Designing a helical minibinder against the tRNA-modification protein TsaE

The target is TsaE, the tRNA threonylcarbamoyladenosine biosynthesis protein, here from Chlamydiota; in bacteria it is an ATPase that helps make a conserved modification of tRNA. The site poses a mixed chemical problem. Aromatic rings and prolines offer greasy surface, but they sit among exposed strand backbone, which wants hydrogen-bonding partners, and scattered acidic side chains, which favor positive charge. A binder has to satisfy all three with a few short helices. Nothing here is measured: the structures are modelled, and each variant is judged by a computed score for its interface, not by an assay.

Target sequence: MNFDFENDASPLRFLTFSDEETREIGRNLGKNLKKNTIICFFGDLGAGKTTFIKGLVFGVNGFQEEEVNSPTYTYLNIYPGTIPVYHFDLYRLEHVEDFLHMGFEDYLHADGICCIEWSERISEIIPQEAMRAVLKCLDRDKREIELFLGEVK

Starting binder, 67 residues: MSKGKKTPDELTLDHIERLLKKAKKGDKPSLKSAEEFYNRLKKVEKNEENLKRLEEIKKLIEEIKAQ

Predicted complex (target, then binder):
């Protein structure tokens, strides 16, 4: 599975029928990302966001998928490697000013990959070129993944 | 002067310190997370200034655990 972000009509759409298939899509995306890519993740609880991110991080730098978890309580997990992955979960963030005060802006353009859950909390500072991944639970094991180049909505 | 873009290790050290500020106030999840990042970075870090930061972080972790 190959991704061509320069020539693709957006969105790219995938259907998966297991957690492993969702991780595989994530791995393939991660292998093709350039440093300084920001990806915003959208979808309800259980839509497969964390499952996708486990694969994505492995695809970027080989970090073990089972050690990847959403940092809802601490806001940021760092997965080291040749290209590090900065994984944000901003569910608990109340104001964009808190993001800035904590110094988290330093990570957005630091030659890593940023994966941001709940980016709506900081929508004012998300660059227009950020990728968007929208995940939907369609059935017990069935998920839909849509990948967008540039700002969604 | 090495002003400008921070290295990945410096960015990790910054986050460890951020977590330890919360841990000092009793936040146990932040302490656990800080220890995990400290242990991982300690194994591979070679930069002298970063190693000095790691030693100070180790002292702070020990102080918080002794509370």
């Amino acid at each position: 599975m190959n991704f061509d972000f320069e020539n693709d009509a957006s969105p790219l759409r995938f259907l998966t029928f297991s957690d492993e298939e969702t991780r595989e899509i994530g791995r393939n995306l991660g292998k093709n990302l350039k440093k300084n890519t920001i990806i915003c993740f959208f979808g309800d609880l259980g839509a497969g966001k964390t499952t996708f991110i486990k694969g994505l991080v492995f695809g970027v730098n080989g970090f073990q998928e089972e050690e990847v978890n959403s940092p809802t309580y601490t806001y940021l997990n760092i997965y080291p490697g040749t290209i590090p992955v900065y994984h944000f979960d901003l569910y608990r963030l109340e104001h964009v000013e808190d993001f800035l005060h904590m110094g988290f802006e330093d990570y957005l353009h630091a030659d890593g990959i940023c994966c941001i859950e709940w980016s709506e909390r900081i929508s004012e500072i998300i660059p227009q070129e950020a990728m968007r991944a929208v995940l939907k639970c369609l059935d017990r094991d069935k998920r839909e993944i849509e990948l967008f180049l540039g700002e969604v909505k | 002067m090495s002003k400008g873009k921070k290295t990945p290790d410096e960015l990790t050290l910054d986050h460890i310190e951020r977590l330890l500020k919360k841990a000092k106030k009793g936040d146990k999840p932040s302490l656990k997370s800080a220890e995990e990042f400290y242990n991982r970075l300690k194994k591979v870090e070679k930069n002298e200034e970063n190693l000095k930061r790691l030693e100070e972080i180790k002292k702070l972790i020990e102080e918080i655990k002794a509370q």

In the starting model, the binder's first helix and the loop before it lie along target residues Leu76, Ile78, Phe104 and Tyr107, near the acids Asp106 and Asp111. The second helix covers Phe63, Asn77, Ile78 and Pro80. The third helix makes no listed contact. Each variant below is compared with the parent, meaning the best design so far.

1. The first variant combines Pro8His and Phe37Trp. In the parent, Pro8, on helix 1, rests against target Pro84, while Phe37, on helix 2, covers Asn77 and Ile78. Predicted binding is much weaker, and the parent stays. His8 keeps Pro84 and adds Tyr86, with a hydrogen bond to it; Trp37 keeps Ile78 but trades Asn77 for Pro80. Added contacts don't rescue the pair, and the contacts don't say why. The larger ring at 37 may fit poorly, though the two swaps can't be separated.

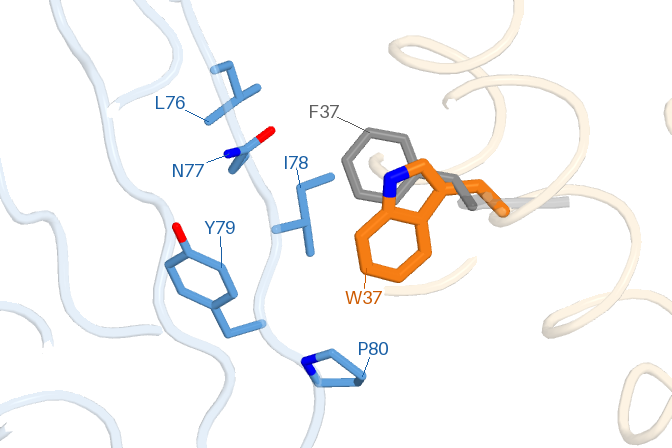
Close-up of Phe37Trp, with the old side chain gray, the new one orange and target residues Leu76, Asn77, Ile78, Tyr79 and Pro80 blue. These views use one predicted model apiece and draw its polar contacts as dashes; the text counts only contacts that most of the models share.

2. Next come His15Phe and Arg40Gln. The side chain of His15, mid-helix 1, hydrogen-bonds to the backbone of target Leu76 and touches Leu76, Ile78 and Phe104. Arg40, on helix 2, lies over Phe63 and Pro80. This variant ranks far worse by the model, so neither swap is carried forward. The binder is no longer placed reliably, so there are no new contacts to read. One plausible cost is polar: phenylalanine can't make the histidine's hydrogen bond, and glutamine lacks arginine's charge.

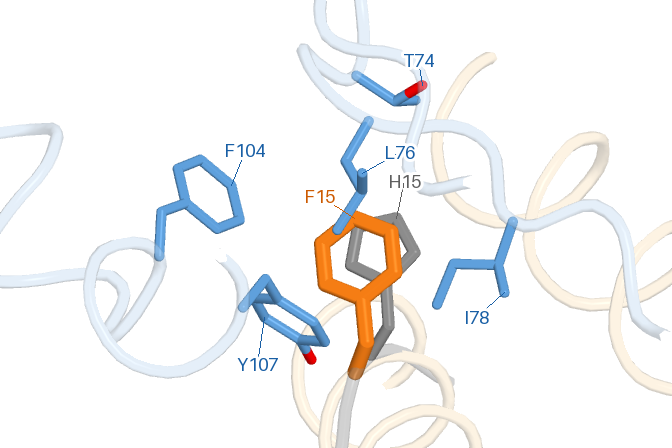
Close-up of His15Phe beside target residues Thr74, Leu76, Ile78, Phe104 and Tyr107.

3. This variant carries Lys5Ala and Phe37Leu. Lys5, in the loop before helix 1, forms a salt bridge with target Asp111; Phe37 still covers Asn77 and Ile78. Predicted binding is reduced, and the parent is kept. Ala5 has no lasting contact with the target, and the binder settles in a different pose, where Leu37 meets Tyr75, Met102 and Phe104. Alanine can't replace the lost charge pair, which probably contributes, but the shifted pose blurs any verdict on Leu37.

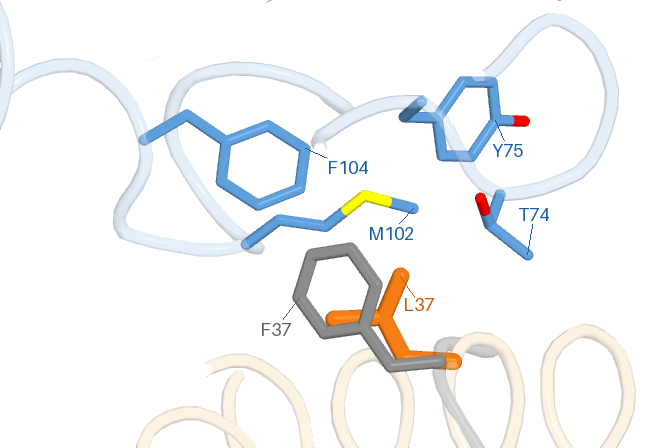
Close-up of Phe37Leu, the old binder laid onto the new pose, with target residues Thr74, Tyr75, Met102 and Phe104.

4. Lys5Tyr and Arg40Tyr put a tyrosine at each end of the interface. They replace the lysine paired with Asp111 and the arginine lying over Phe63 and Pro80. The variant is much less likely to bind, by the model, and the parent is unchanged. Neither tyrosine can be placed with confidence. Two positive charges are gone from a site with acids nearby, which may matter more than the aromatic surface gained.

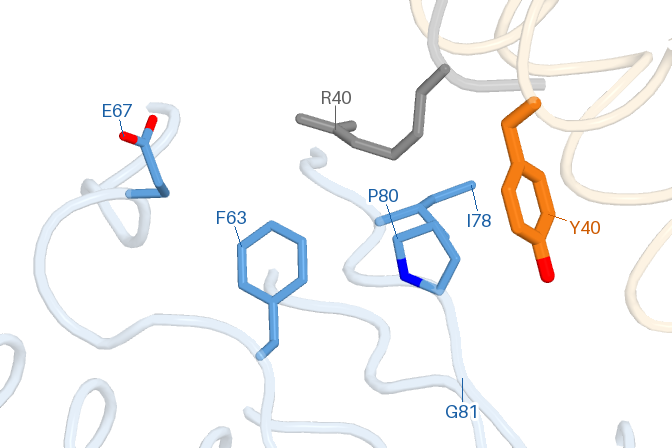
Close-up of Arg40Tyr near target residues Phe63, Glu67, Ile78, Pro80 and Gly81.

5. Lys6His and Thr12Tyr come together here. Lys6, in the leading loop, forms a salt bridge with target Asp106, whereas Thr12, on helix 1, only grazes Ile78. By the model, this variant ranks far below the parent, which remains in place. The modelled interface is too uncertain to assign contacts to either new residue. Tyrosine is much bulkier than threonine and may not fit between helix and strand, but the weakened charge at position 6 could also be to blame.

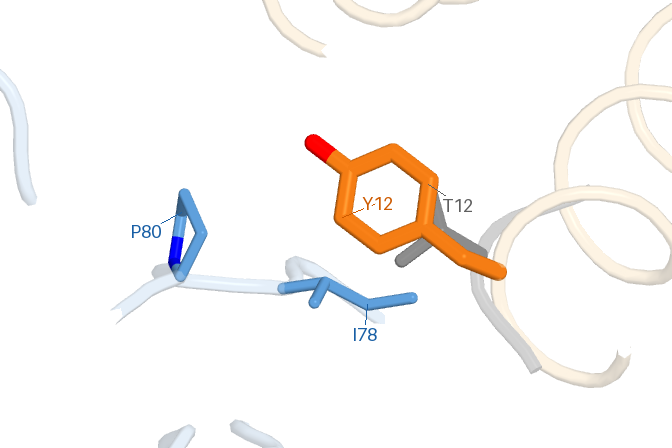
Close-up of Thr12Tyr, the variant laid onto the earlier design's pose, with target residues Ile78 and Pro80.

6. The swaps are Ser33Asp and Glu56Arg. Ser33, at the start of helix 2, lightly brushes target Thr74 and Asn77; Glu56, on helix 3, has no steady contact. Predicted binding is stronger, and both swaps enter the new parent. Asp33 now hydrogen-bonds to Thr74, while Arg56 still touches nothing lasting. Elsewhere Phe37 loses Ile78 and Arg40 loses Pro80, so the gain isn't simply more contact. The new hydrogen bond is a likely contributor, but Arg56 can't be ruled out.

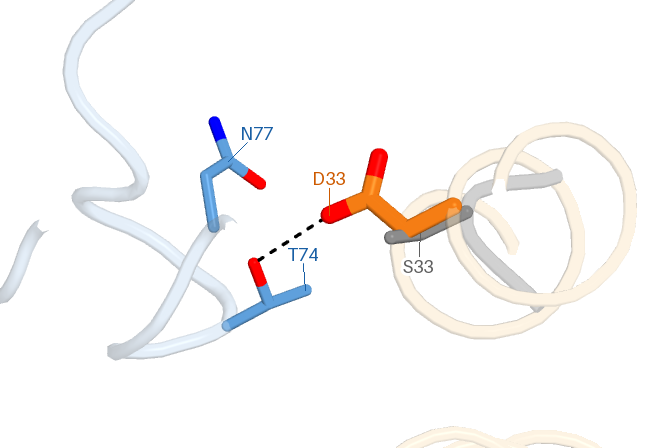
Close-up of Ser33Asp with target residues Thr74 and Asn77.

7. Leu11Val is a single swap on helix 1. Leu11 lies against target Tyr107, and its own backbone hydrogen-bonds to that residue. Predicted binding is much weaker, and Leu11 stays in the parent. The model no longer gives a dependable placement. Valine is shorter than leucine, so it probably reaches the tyrosine less well, and its loss seems to unsettle the whole arrangement.

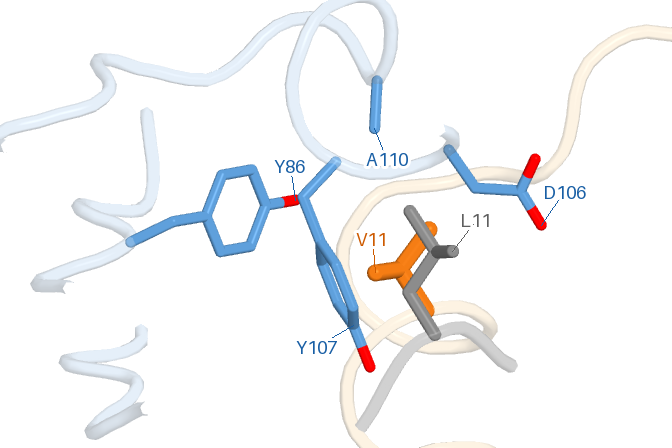
Close-up of Leu11Val near target residues Tyr86, Asp106, Tyr107 and Ala110.

8. Phe37Thr is tested alone. In the current parent, Phe37 touches only Asn77 of the target. The variant ranks better by the model, and Thr37 joins the parent. Thr37 itself just grazes Ile78. Its neighbors do more: Thr12 now meets Ile78, and the side chain of Arg40 hydrogen-bonds to the backbone of Ile78 and covers Tyr79. Some contacts are lost, His15 with Phe104 and Arg18 with Met102, and Asp14 no longer sits close to the like-charged Asp106. The smaller side chain may give Arg40 room to settle.

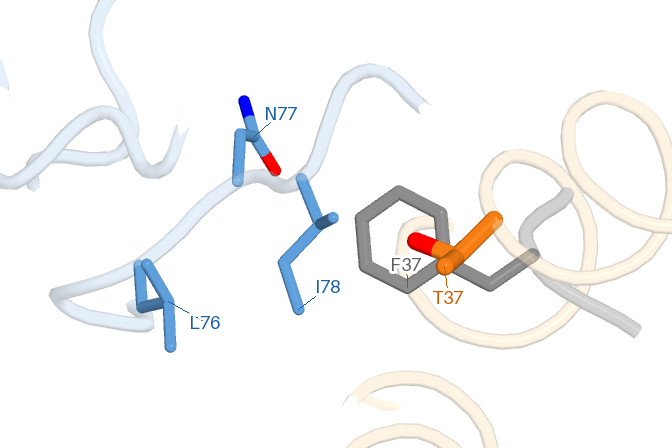
Close-up of Phe37Thr with target residues Leu76, Asn77 and Ile78.

9. His15Tyr is also a single swap. His15 hydrogen-bonds through its side chain to the backbone of target Leu76 and touches Leu76 and Ile78. Predicted binding is weaker, so His15 remains. Yet Tyr15 appears to do everything the histidine did and more: it hydrogen-bonds to the backbone of both Thr74 and Leu76, and adds Phe104. The contacts don't explain the drop.

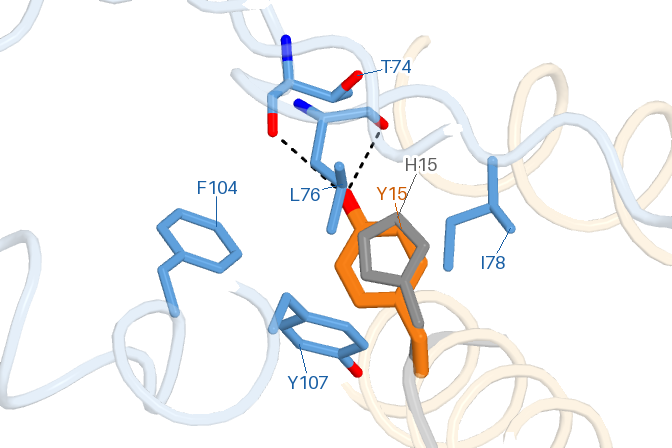
Close-up of His15Tyr among target residues Thr74, Leu76, Ile78, Phe104 and Tyr107.

10. Lys5Tyr returns, this time by itself, replacing the lysine whose salt bridge holds target Asp111. The variant is far less likely to bind, by the model, and Lys5 is retained. Tyr5 finds no lasting contact. The simplest reading is that an uncharged ring can't stand in for the lysine's charge beside an aspartate.

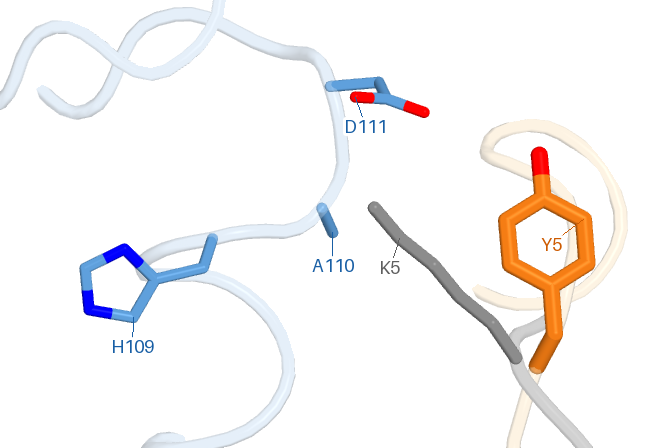
Close-up of Lys5Tyr near target residues His109, Ala110 and Asp111.

11. Pro8Phe and Leu19Glu sit at opposite ends of helix 1. Pro8 rests on target Pro84, and Leu19 on Thr74. Predicted binding falls sharply, and the parent stands. Neither new side chain has a trustworthy position. Glutamate puts a charge where a greasy side chain had been, and phenylalanine is much larger than proline; either could be the cause, and the pair leaves that open.

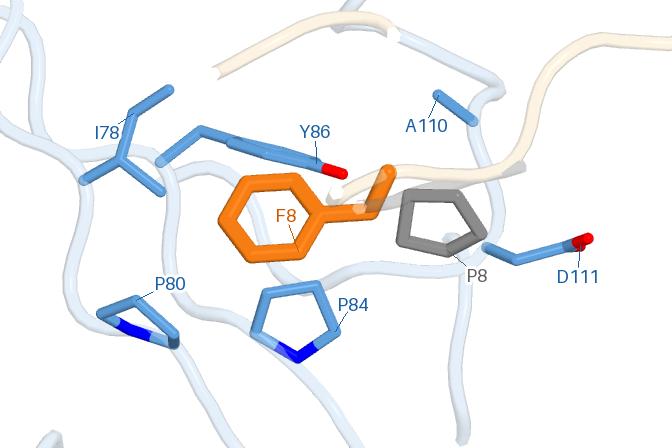
Close-up of Pro8Phe, the variant laid onto the earlier design's pose, with target residues Ile78, Pro80, Pro84, Tyr86, Ala110 and Asp111.

12. Leu11Lys and His15Phe change two neighboring contact points on helix 1: the leucine against target Tyr107 and the histidine bonded to the backbone of Leu76. Predicted binding is essentially unchanged, and the parent is kept. Lys11 preserves the backbone hydrogen bond to Tyr107 but moves its side chain to Ala110. Phe15 keeps Leu76 and Ile78 and gains Phe104, while giving up the histidine's hydrogen bond. Greasy contact may offset that polar loss, though the two swaps could also be cancelling each other.

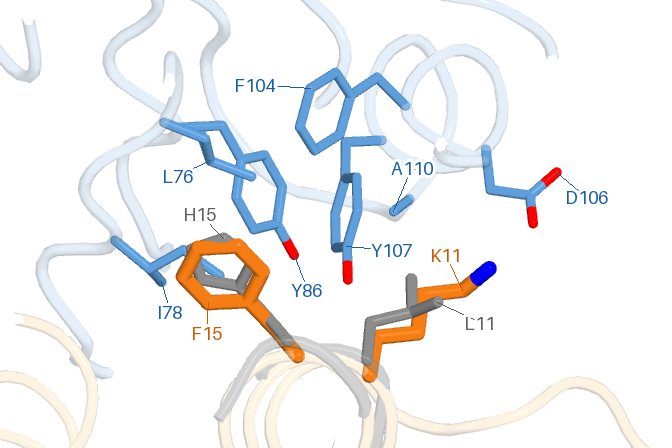
Close-up of His15Phe and Leu11Lys with target residues Leu76, Ile78, Tyr86, Phe104, Asp106, Tyr107 and Ala110.

13. Arg40Lys keeps the positive charge on helix 2 but changes its shape. Arg40 covers target Phe63, Tyr79 and Pro80 and hydrogen-bonds to the backbone of Ile78. The variant ranks worse by the model, and Arg40 stays. Lys40 holds Phe63 and Pro80 only. Nearby, Arg18 gains Phe104 but loses its hydrogen bond to Tyr107. Charge alone seems insufficient here; arginine's larger, flatter head group probably makes better use of the surface.

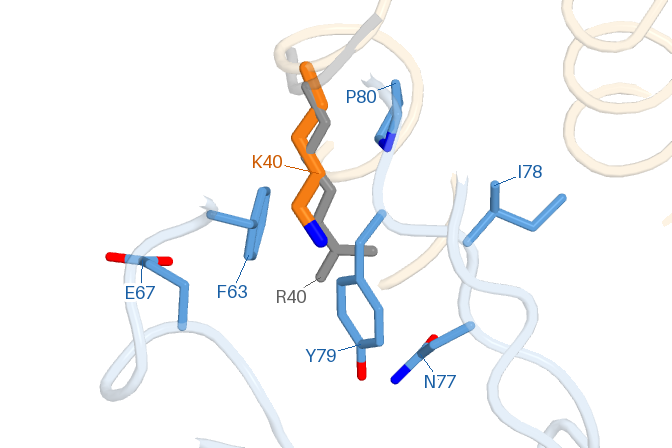
Close-up of Arg40Lys with target residues Phe63, Glu67, Asn77, Ile78, Tyr79 and Pro80.

14. Thr12Val exchanges a hydroxyl for a methyl at nearly constant size. In the parent, Thr12 sits against target Ile78. Predicted binding is much weaker, and the threonine is retained. The model can't settle on a placement for the variant. Since size barely changes, the lost polarity is the likely suspect, although no hydrogen bond from Thr12 to the target is seen in the parent.

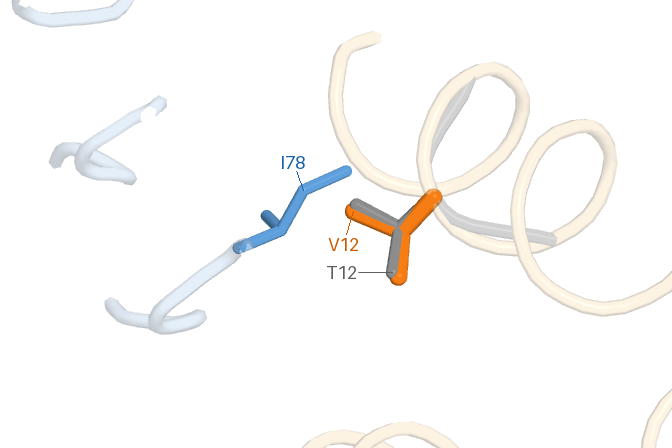
Close-up of Thr12Val beside target residue Ile78.

15. His15Tyr comes back, now with Asp33Ser. His15 bonds to the backbone of target Leu76 and touches Ile78; Asp33 hydrogen-bonds to Thr74 and lies against it. Predicted binding is improved, and both swaps pass into the parent. Tyr15 makes the same contacts as in the ninth variant, including bonds to the backbone of Thr74 and Leu76, while Ser33 still touches Thr74 without the hydrogen bond. As tyrosine alone ranked worse, the serine evidently matters alongside it. Perhaps the aspartate's charge is a burden once Tyr15 also reaches Thr74.

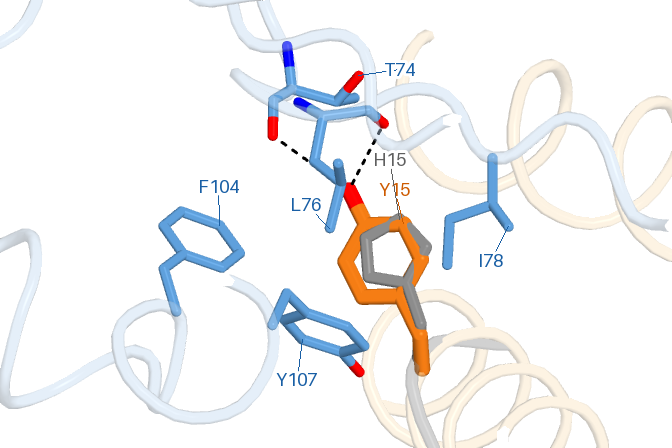
Close-up of His15Tyr with target residues Thr74, Leu76, Ile78, Phe104 and Tyr107.

16. Lys24Arg and Lys43Arg exchange one positive side chain for another. Lys24, near the end of helix 1, has no steady contact; Lys43, on helix 2, forms a salt bridge with target Glu67. The model sees no real difference, and the parent keeps its lysines. Arg43 makes the same salt bridge, and Arg24 still touches nothing lasting. Either charge appears to serve opposite Glu67.

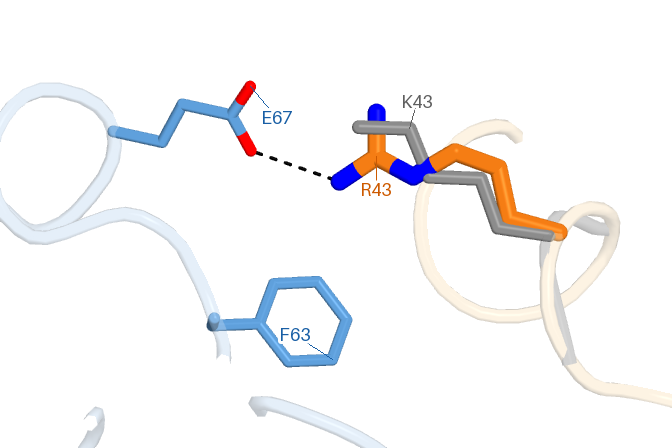
Close-up of Lys43Arg with target residues Phe63 and Glu67.

17. Pro29Phe and Arg40Phe both add an aromatic ring to helix 2. Pro29 rests on target Tyr73, and Arg40 covers Phe63, Tyr79 and Pro80 while bonding to the backbone of Ile78. Predicted binding is about the same, and the parent is kept. Phe29 stays on Tyr73; Phe40 holds Phe63 and Pro80, meets Glu67, and gives up Tyr79 and the hydrogen bond. Ring-on-ring contact may make up for the lost polar link, but which swap helps or hurts is unresolved.

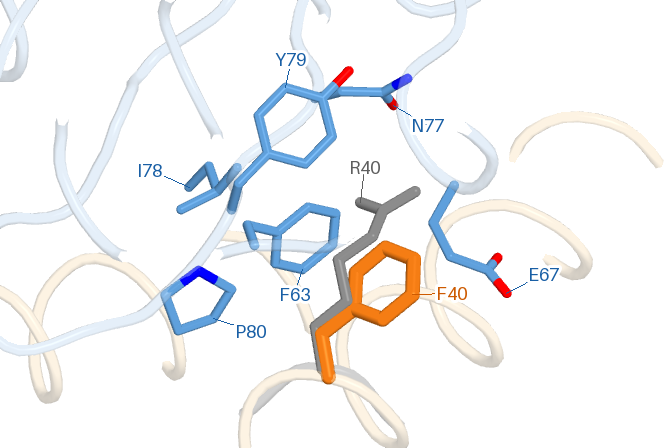
Close-up of Arg40Phe with target residues Phe63, Glu67, Asn77, Ile78, Tyr79 and Pro80.

The best design is therefore the fifteenth variant. It differs from the start by His15Tyr, Phe37Thr and Glu56Arg, with position 33 back to serine, and its predicted binding is much stronger than the starting design's.

Final binder: MSKGKKTPDELTLDYIERLLKKAKKGDKPSLKSAEETYNRLKKVEKNEENLKRLERIKKLIEEIKAQ

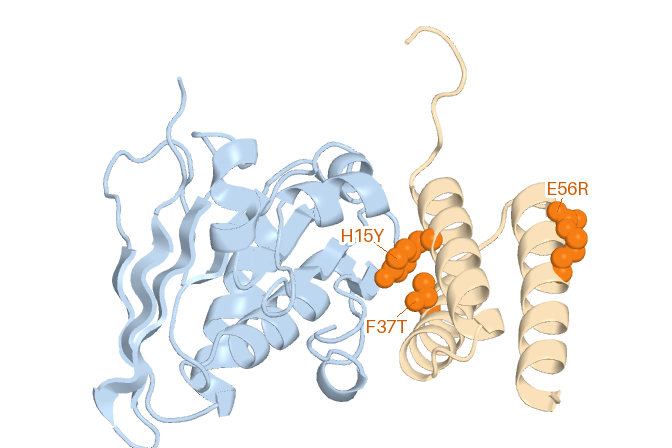
The whole final complex, target pale blue and binder pale orange, with the side chains that differ from the start shown as orange spheres.

What does this target want from a binder? The predictions favor a first helix that fits closely against the strand and Tyr107. Position 12 wants a small, polar threonine: valine alone is predicted to be much weaker, and tyrosine fares as badly, though in company with Lys6His. Position 11 favors a long side chain over valine; lysine is tolerated alongside Phe15. Position 15 suits an aromatic ring that can also hydrogen-bond to strand backbone, but its value depends on its partners, since tyrosine helps with Ser33 and not with Asp33. Serine or aspartate can each serve at 33, depending on that context.

Around the edges, charge does much of the work. Position 5 calls for lysine opposite Asp111, and tyrosine there is best avoided. Position 43 accepts lysine or arginine opposite Glu67. Position 40 favors arginine, which combines broad contact with a hydrogen bond to the backbone of Ile78; lysine is predicted to be weaker, while phenylalanine holds level only in combination with Phe29. Position 37 is better small, as threonine, than as phenylalanine, perhaps because that helps Arg40.

Prolines at 8 and 29 and leucine at 19 make modest greasy contacts with Pro84, Tyr73 and Thr74. Both variants that change Pro8 fare badly, but always with a second swap, so keeping it is caution rather than proof; the same holds for avoiding glutamate at 19. The broader lesson is that counting contacts isn't enough: Tyr15 gains them and still ranks worse until position 33 changes too.